Designing a nanobody against the Vibrio tapetis sulphur carrier protein

The sulphur carrier protein of Vibrio tapetis presents a chemically mixed site. A strand offers backbone groups for hydrogen bonding, while hydrophobic side chains lie between it and a helix, close to charged residues. A binder must cover the nonpolar surface without leaving polar groups stranded away from water.

Target sequence: MSIEIVINGKPVALTGVLLVEEMLEKLELSSSGCALAINGDIIPRGQWRDVSVNQGDEISLFQAIAGG

Starting nanobody: QVQLVESGGGLVQTGGSLRLSCAASGRTDSIKYMGWFRQAPGKEREFVSSITSDGVFMFYANSVKGRFTISRDNAKNTVYLQMNSLKAEDTAVYYCAAPRRILFFDDDPDEYNYWGQGTQVTVSS

Residues are numbered sequentially along each chain, without an antibody numbering scheme. At the start, the backbones of binder V56, M58 and Y60, in and just after CDR2, pair with target T15, A13 and P11, while CDR3 reaches target K10, L27, L29 and L61. All structures and binding outcomes here are computed, with no affinity measurements behind them. Each mutant is built on and compared with the baseline, the best design so far. Edits always refer to the binder.

1. F105E replaces a CDR3 phenylalanine that rests against target K10. Predicted binding is essentially unchanged, and the edit is not kept. The glutamate finds no lasting partner, but binder D106 gains a salt bridge to K10, which may offset the lost packing.

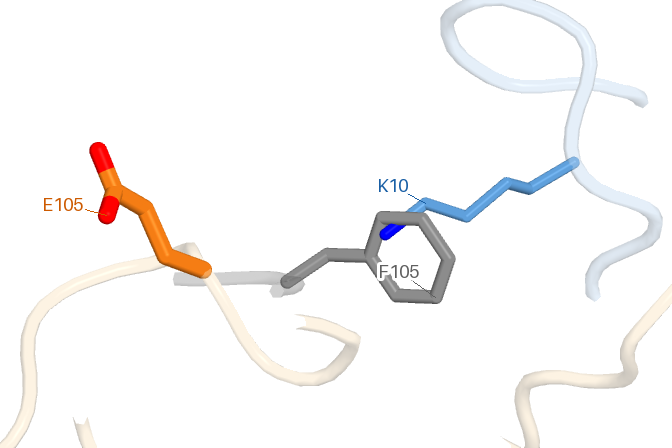
F105E near target K10, with the old side chain gray, the new one orange and target residues blue. These views use one predicted model apiece and draw its polar contacts as dashes; the description keeps to bonds found in a majority of the models.

2. F59W enlarges a CDR2 ring that lies against target V12. The mutant is predicted to bind more weakly, and it has no reliably modelled position on the target. The larger indole may fit poorly beside the paired strands.

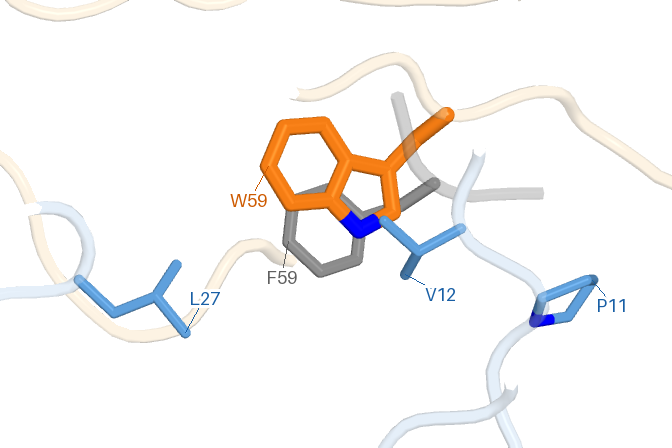
F59W with target P11, V12 and L27.

3. M58I alters a CDR2 residue that contacts target A13 through both packing and a backbone hydrogen bond. The edit is expected to reduce affinity. The binding geometry becomes uncertain, so any explanation is tentative: a branched side chain may sit less easily here than flexible methionine.

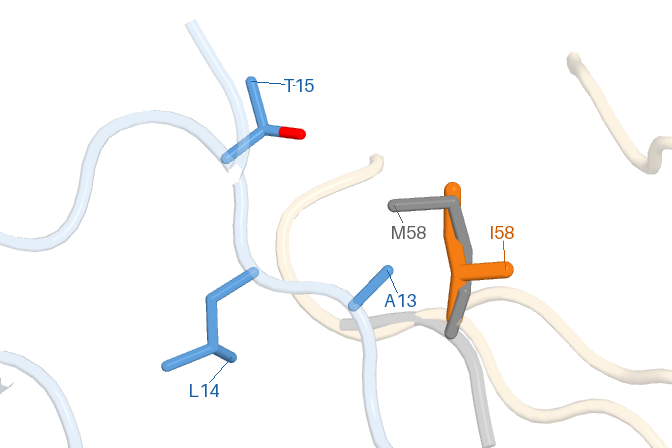
M58I beside target A13, L14 and T15.

4. P99A removes a CDR3 proline that has no persistent contact with the target. This mutant is predicted to bind much more tightly and becomes the baseline. Alanine makes no steady contact either, but binder I102 now packs against target L27, and binder F59 against target K10. The salt bridge to K10 passes from binder D107 to D106, and binder F105 leaves that lysine. Removing proline's backbone constraint probably lets the loop settle differently.

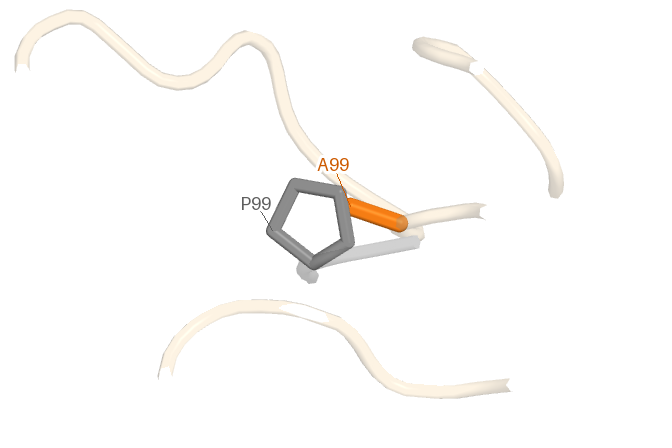
P99A, with no target residue close enough to be drawn.

5. F57Y adds a hydroxyl to a CDR2 ring nestled among target L14, L18, M23, K26 and L27. The edit is predicted to destabilize the complex severely, and no dependable binding mode emerges. This largely hydrophobic pocket may offer the hydroxyl neither room nor a partner.

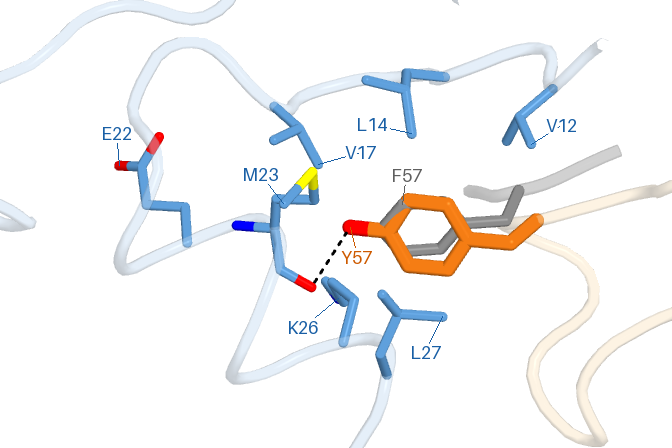
F57Y among target V12, L14, M23, K26 and L27.

6. F57I puts a smaller, branched hydrocarbon into the same pocket. It outperforms the baseline in silico and is carried forward. Isoleucine keeps target L14, K26 and L27, while binder V56, M58 and F59 gain packing against target L18, T15 and L27, respectively. Salt bridges from binder K65 to target E4 and from binder D106 to target K10 disappear. Less bulk at 57 may let the neighbouring residues close in enough to outweigh those losses.

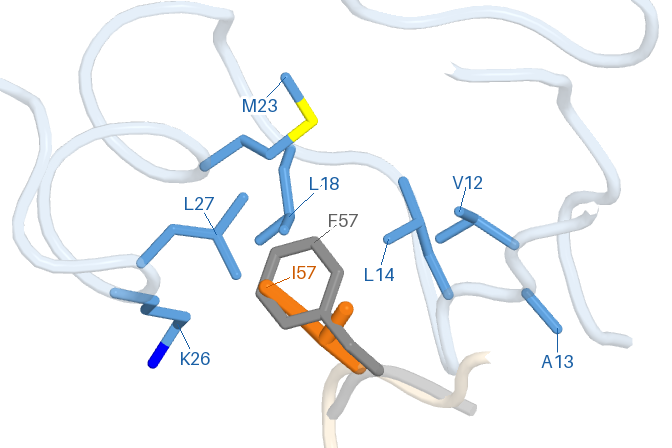
F57I with target L14, L18, M23, K26 and L27.

7. V56G strips away a CDR2 side chain that touches target L18 and K26, at a position whose backbone bonds to target T15. Weaker binding is predicted. The hydrogen bond survives, but the side-chain packing goes, as does the contact of binder F105 with target N8. Backbone pairing alone seems not to make full use of this position.

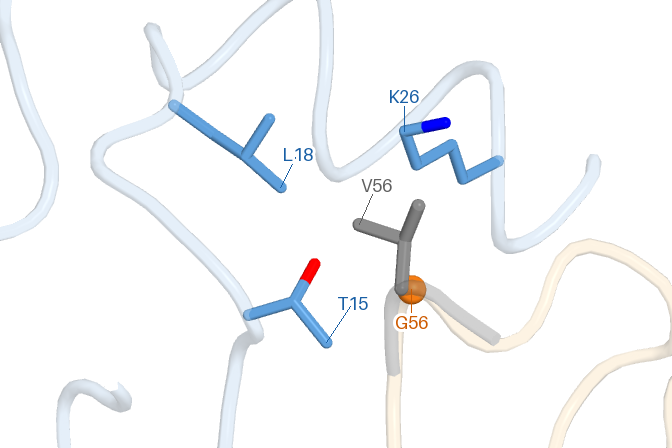
V56G near target T15, L18 and K26.

8. G55D gives an acidic side chain to a CDR2 glycine that only grazes target T15. The mutant underperforms in silico. Aspartate gets no better hold on T15, and binder I57 loses contact with target K26, suggesting a small shift in the loop.

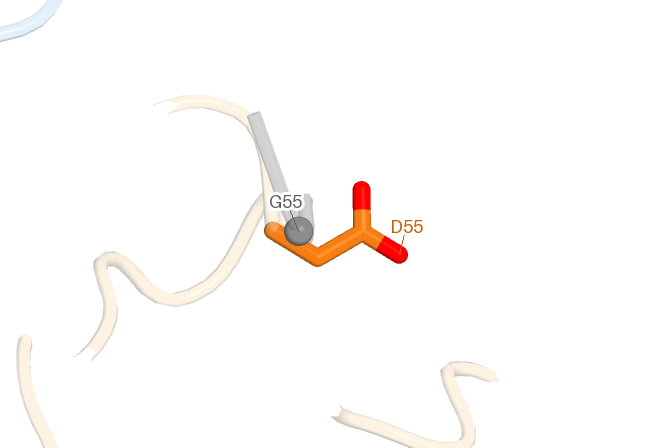
G55D, with no target residue within drawing range.

9. G55Q places a neutral amide at the same glycine near target T15. Affinity is expected to fall. Glutamine also merely brushes T15, while packing is lost between binder I57 and target K26, binder M58 and target L14, and binder F105 and target N8. Since charged and neutral replacements both cost something, the turn may need a backbone shape that glycine adopts most easily.

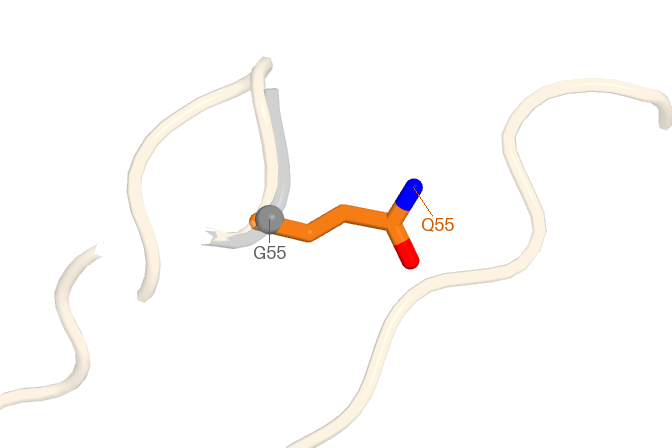
G55Q, shown without target residues because none is near enough.

10. D54Q neutralizes and lengthens a CDR2 aspartate that forms a salt bridge with target K26. The edit is predicted to destabilize the complex. Glutamine hardly meets the lysine, so the lost ion pair is a likely cause.

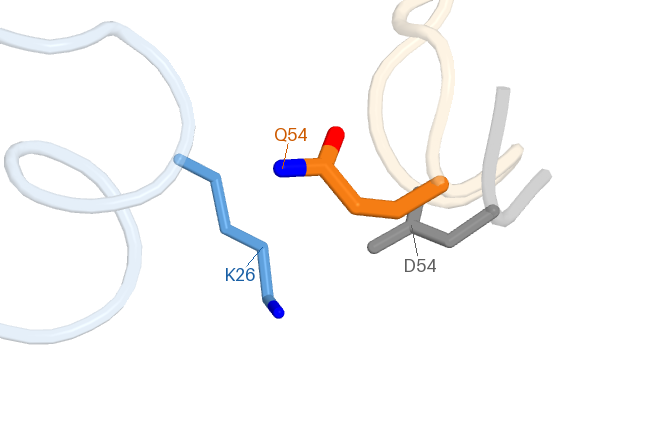
D54Q beside target K26.

11. D54E keeps the charge facing target K26 but extends it by a methylene group. This mutant is predicted to bind more weakly. The salt bridge persists, yet binder I57 no longer packs against K26. Charge alone appears insufficient: the shorter aspartate may hold the lysine where it can also meet the isoleucine.

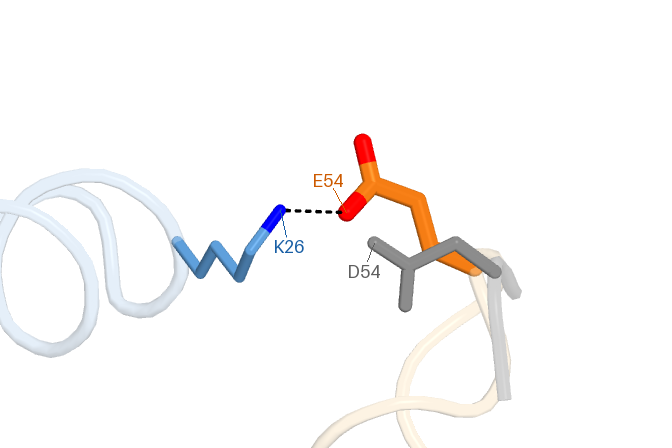
D54E and target K26.

12. M58W, F104W and F105S are made together. Binder M58 lies along target A13, L14 and T15; in CDR3, F104 packs against target I7, L27, L29 and L61, and F105 against target N8 and L61. A large drop in affinity is expected, and the mutant cannot be placed with confidence. Crowding by either tryptophan or loss of the ring at 105 could contribute, but the effects cannot be separated.

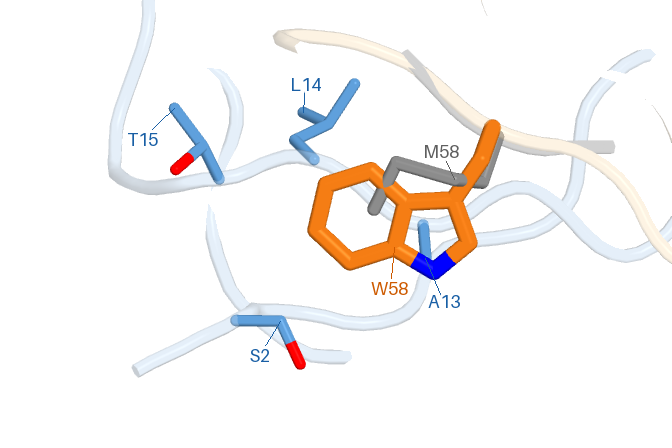
M58W with target S2, A13, L14 and T15.

13. F59W is tried on the current baseline, where the phenylalanine touches both target V12 and L27. It again underperforms in silico. Tryptophan retains V12 but loses L27, and binder F105 parts from target N8. The result on both backgrounds suggests that phenylalanine's shape suits this space better than a larger ring.

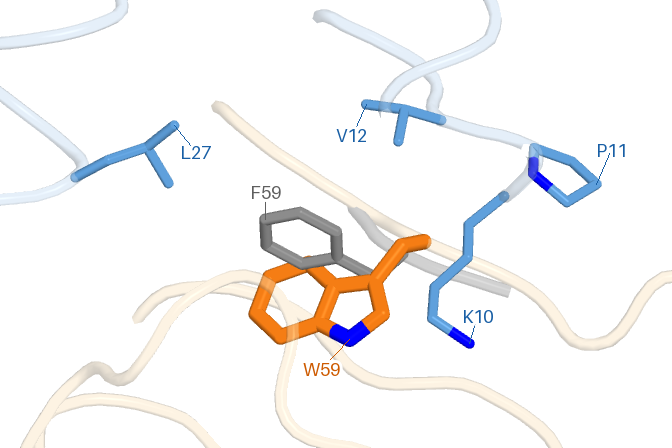
F59W among target K10, P11, V12 and L27.

14. I57V, F59L and F105H change residues that respectively contact target L14, K26 and L27; V12 and L27; and N8 and L61. Together they are expected to reduce affinity. Valine loses K26, leucine loses L27, and binder M58 leaves target T15. Histidine trades the old packing for a backbone hydrogen bond to target K10, and binder G55 gains one to T15. These bonds apparently do not repay the thinner packing, though no single edit can be blamed.

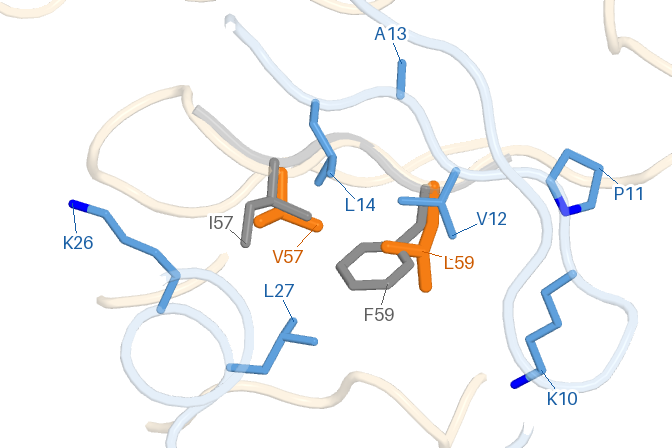
I57V and F59L with target V12, L14, K26 and L27.

15. D29S in CDR1 accompanies I102V and N113D in CDR3. Only I102 has steady contacts, with target L27 and E28. The mutant performs about as well as the baseline in silico and is not adopted. Valine preserves both contacts and the other positions stay uninvolved, consistent with an interface that is little disturbed.

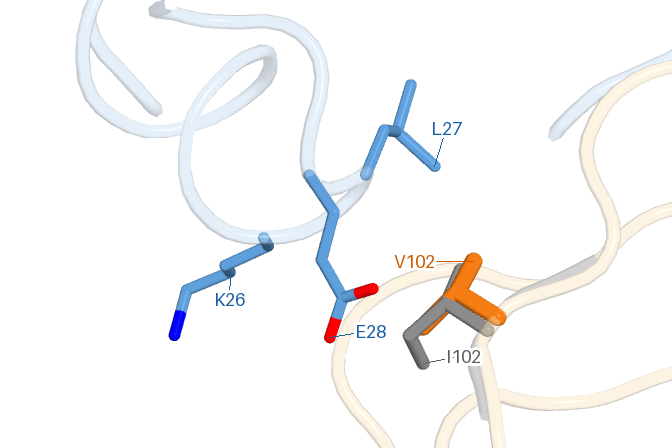
I102V beside target K26, L27 and E28.

16. D54N swaps the aspartate paired with target K26 for an amide of similar size. The mutant is predicted to bind far more weakly. Asparagine packs against K26 and hydrogen bonds to its backbone, but the salt bridge is gone. Binder K32 gains contact with target E28, while binder F105 loses target N8. The series at 54 suggests that both charge and length matter, although the contacts do not explain why asparagine fares so much worse than glutamine.

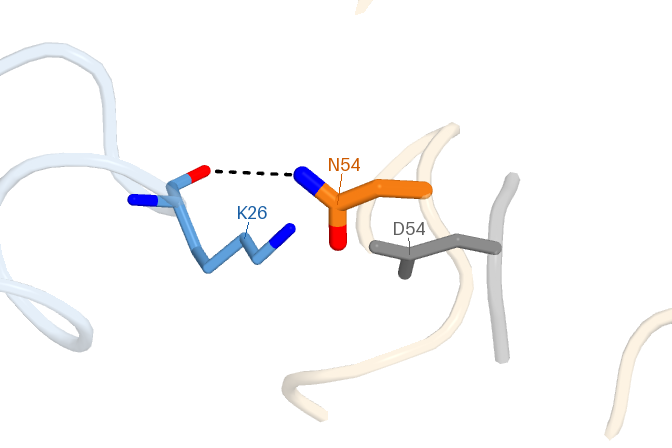
D54N next to target K26.

17. F59D, F104Y and D107W alter the ring on target V12 and L27, the ring among target I7, L27, L29 and L61, and a CDR3 aspartate that scarcely reaches target K10. The combination is predicted to destabilize the complex greatly, leaving its arrangement unresolved. A carboxylate or hydroxyl facing hydrophobic surface is a plausible cause, but the new tryptophan may also contribute.

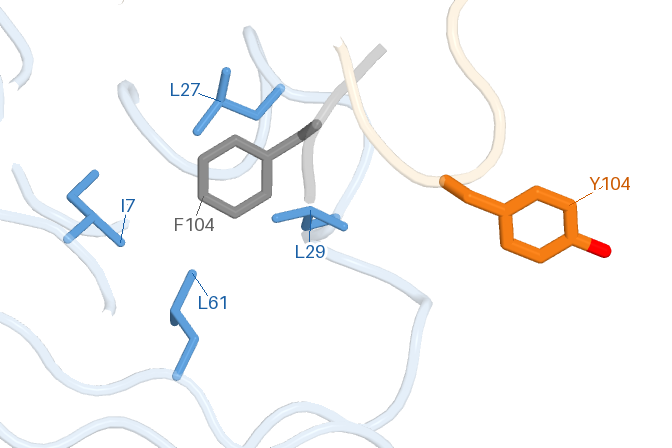
F104Y, with the mutant laid onto the earlier design's pose, near target I7, L27, L29 and L61.

18. V56D comes with the CDR3 edits D108S and D110E. V56 packs against target L18 and K26 and pairs with the backbone of target T15; neither aspartate has a steady contact. The combination is expected to enhance affinity and becomes the baseline. D56 gives up L18 but keeps the backbone pairing and K26 packing, adding a further hydrogen bond to T15 and a salt bridge to K26. Binder F105 shifts from target N8 toward L29, C34 and Q63. The polar contacts are an appealing explanation, but S108 and E110, though still making no steady contact, may help by reshaping CDR3.

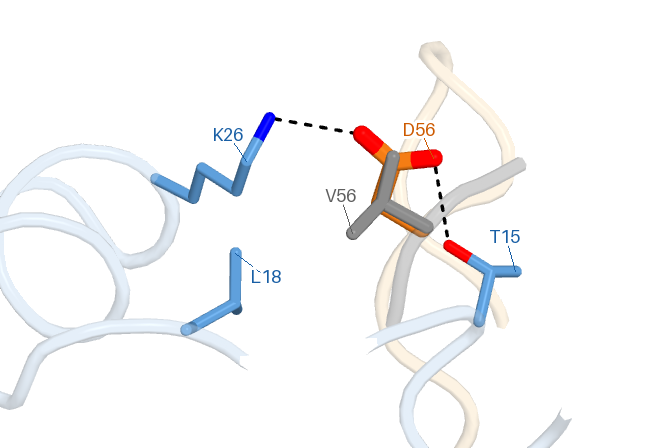
V56D with target T15, L18 and K26.

19. I102E, F104L and F105V change the hydrophobic face of CDR3. I102 touches target L27 and E28, F104 touches target I7, L29 and L61, and F105 touches target L29, C34, L61 and Q63. Much weaker binding is predicted. Glutamate loses L27 and sits near the like-charged E28, leucine loses I7, and valine trades the ring's contacts for target I7 and N8. Repulsion and reduced packing could both contribute, in unknown shares.

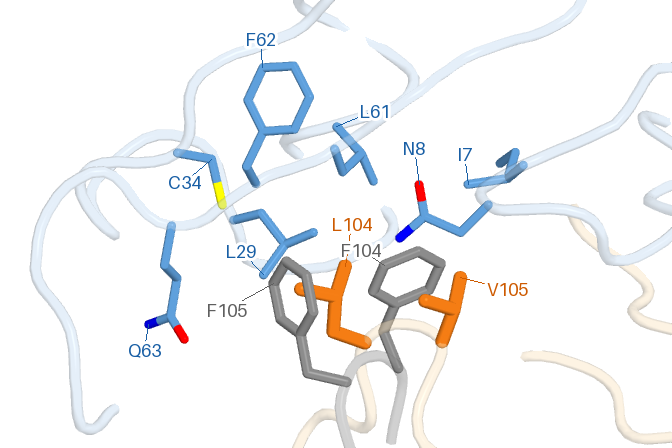
F104L and F105V with target I7, N8, L29, C34, L61 and Q63.

The best design overall is mutant 18, which carries V56D, F57I, P99A, D108S and D110E. It is predicted to bind much more tightly than the starting nanobody, and its interface is modelled with confidence.

Final sequence: QVQLVESGGGLVQTGGSLRLSCAASGRTDSIKYMGWFRQAPGKEREFVSSITSDGDIMFYANSVKGRFTISRDNAKNTVYLQMNSLKAEDTAVYYCAAARRILFFDDSPEEYNYWGQGTQVTVSS

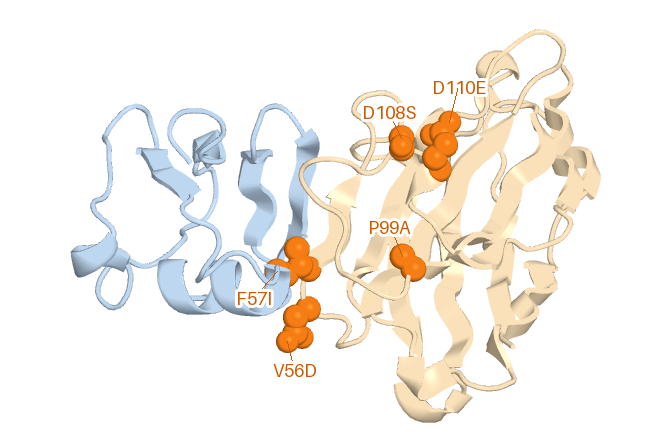
The final complex, with the target pale blue, the binder pale orange and side chains that differ from the start as orange spheres.

For this target, the predictions favor a binder strand that pairs through positions 56, 58 and 60 with target T15, A13 and P11. Along it, they favor isoleucine at 57 against target L14, K26 and L27, methionine at 58, and phenylalanine at 59 against target V12 and L27. Target K26 is best met by aspartate at binder 54, with glycine at 55 and, on evidence from a combined edit, another aspartate at 56. Binder K32 and D107 complete the salt bridges, to target E28 and K10.

In CDR3, the predictions favor alanine over proline at 99 and a small branched hydrophobe at 102. Phenylalanines at 104 and 105 cover target I7, L29, C34 and L61, although their support comes from combined edits, and 105 tolerated glutamate in the starting design. The changes to avoid are tyrosine at 57, isoleucine at 58, tryptophan at 59, glycine at 56, a side chain at 55, a neutral or longer residue at 54, and probably an acid beside target E28.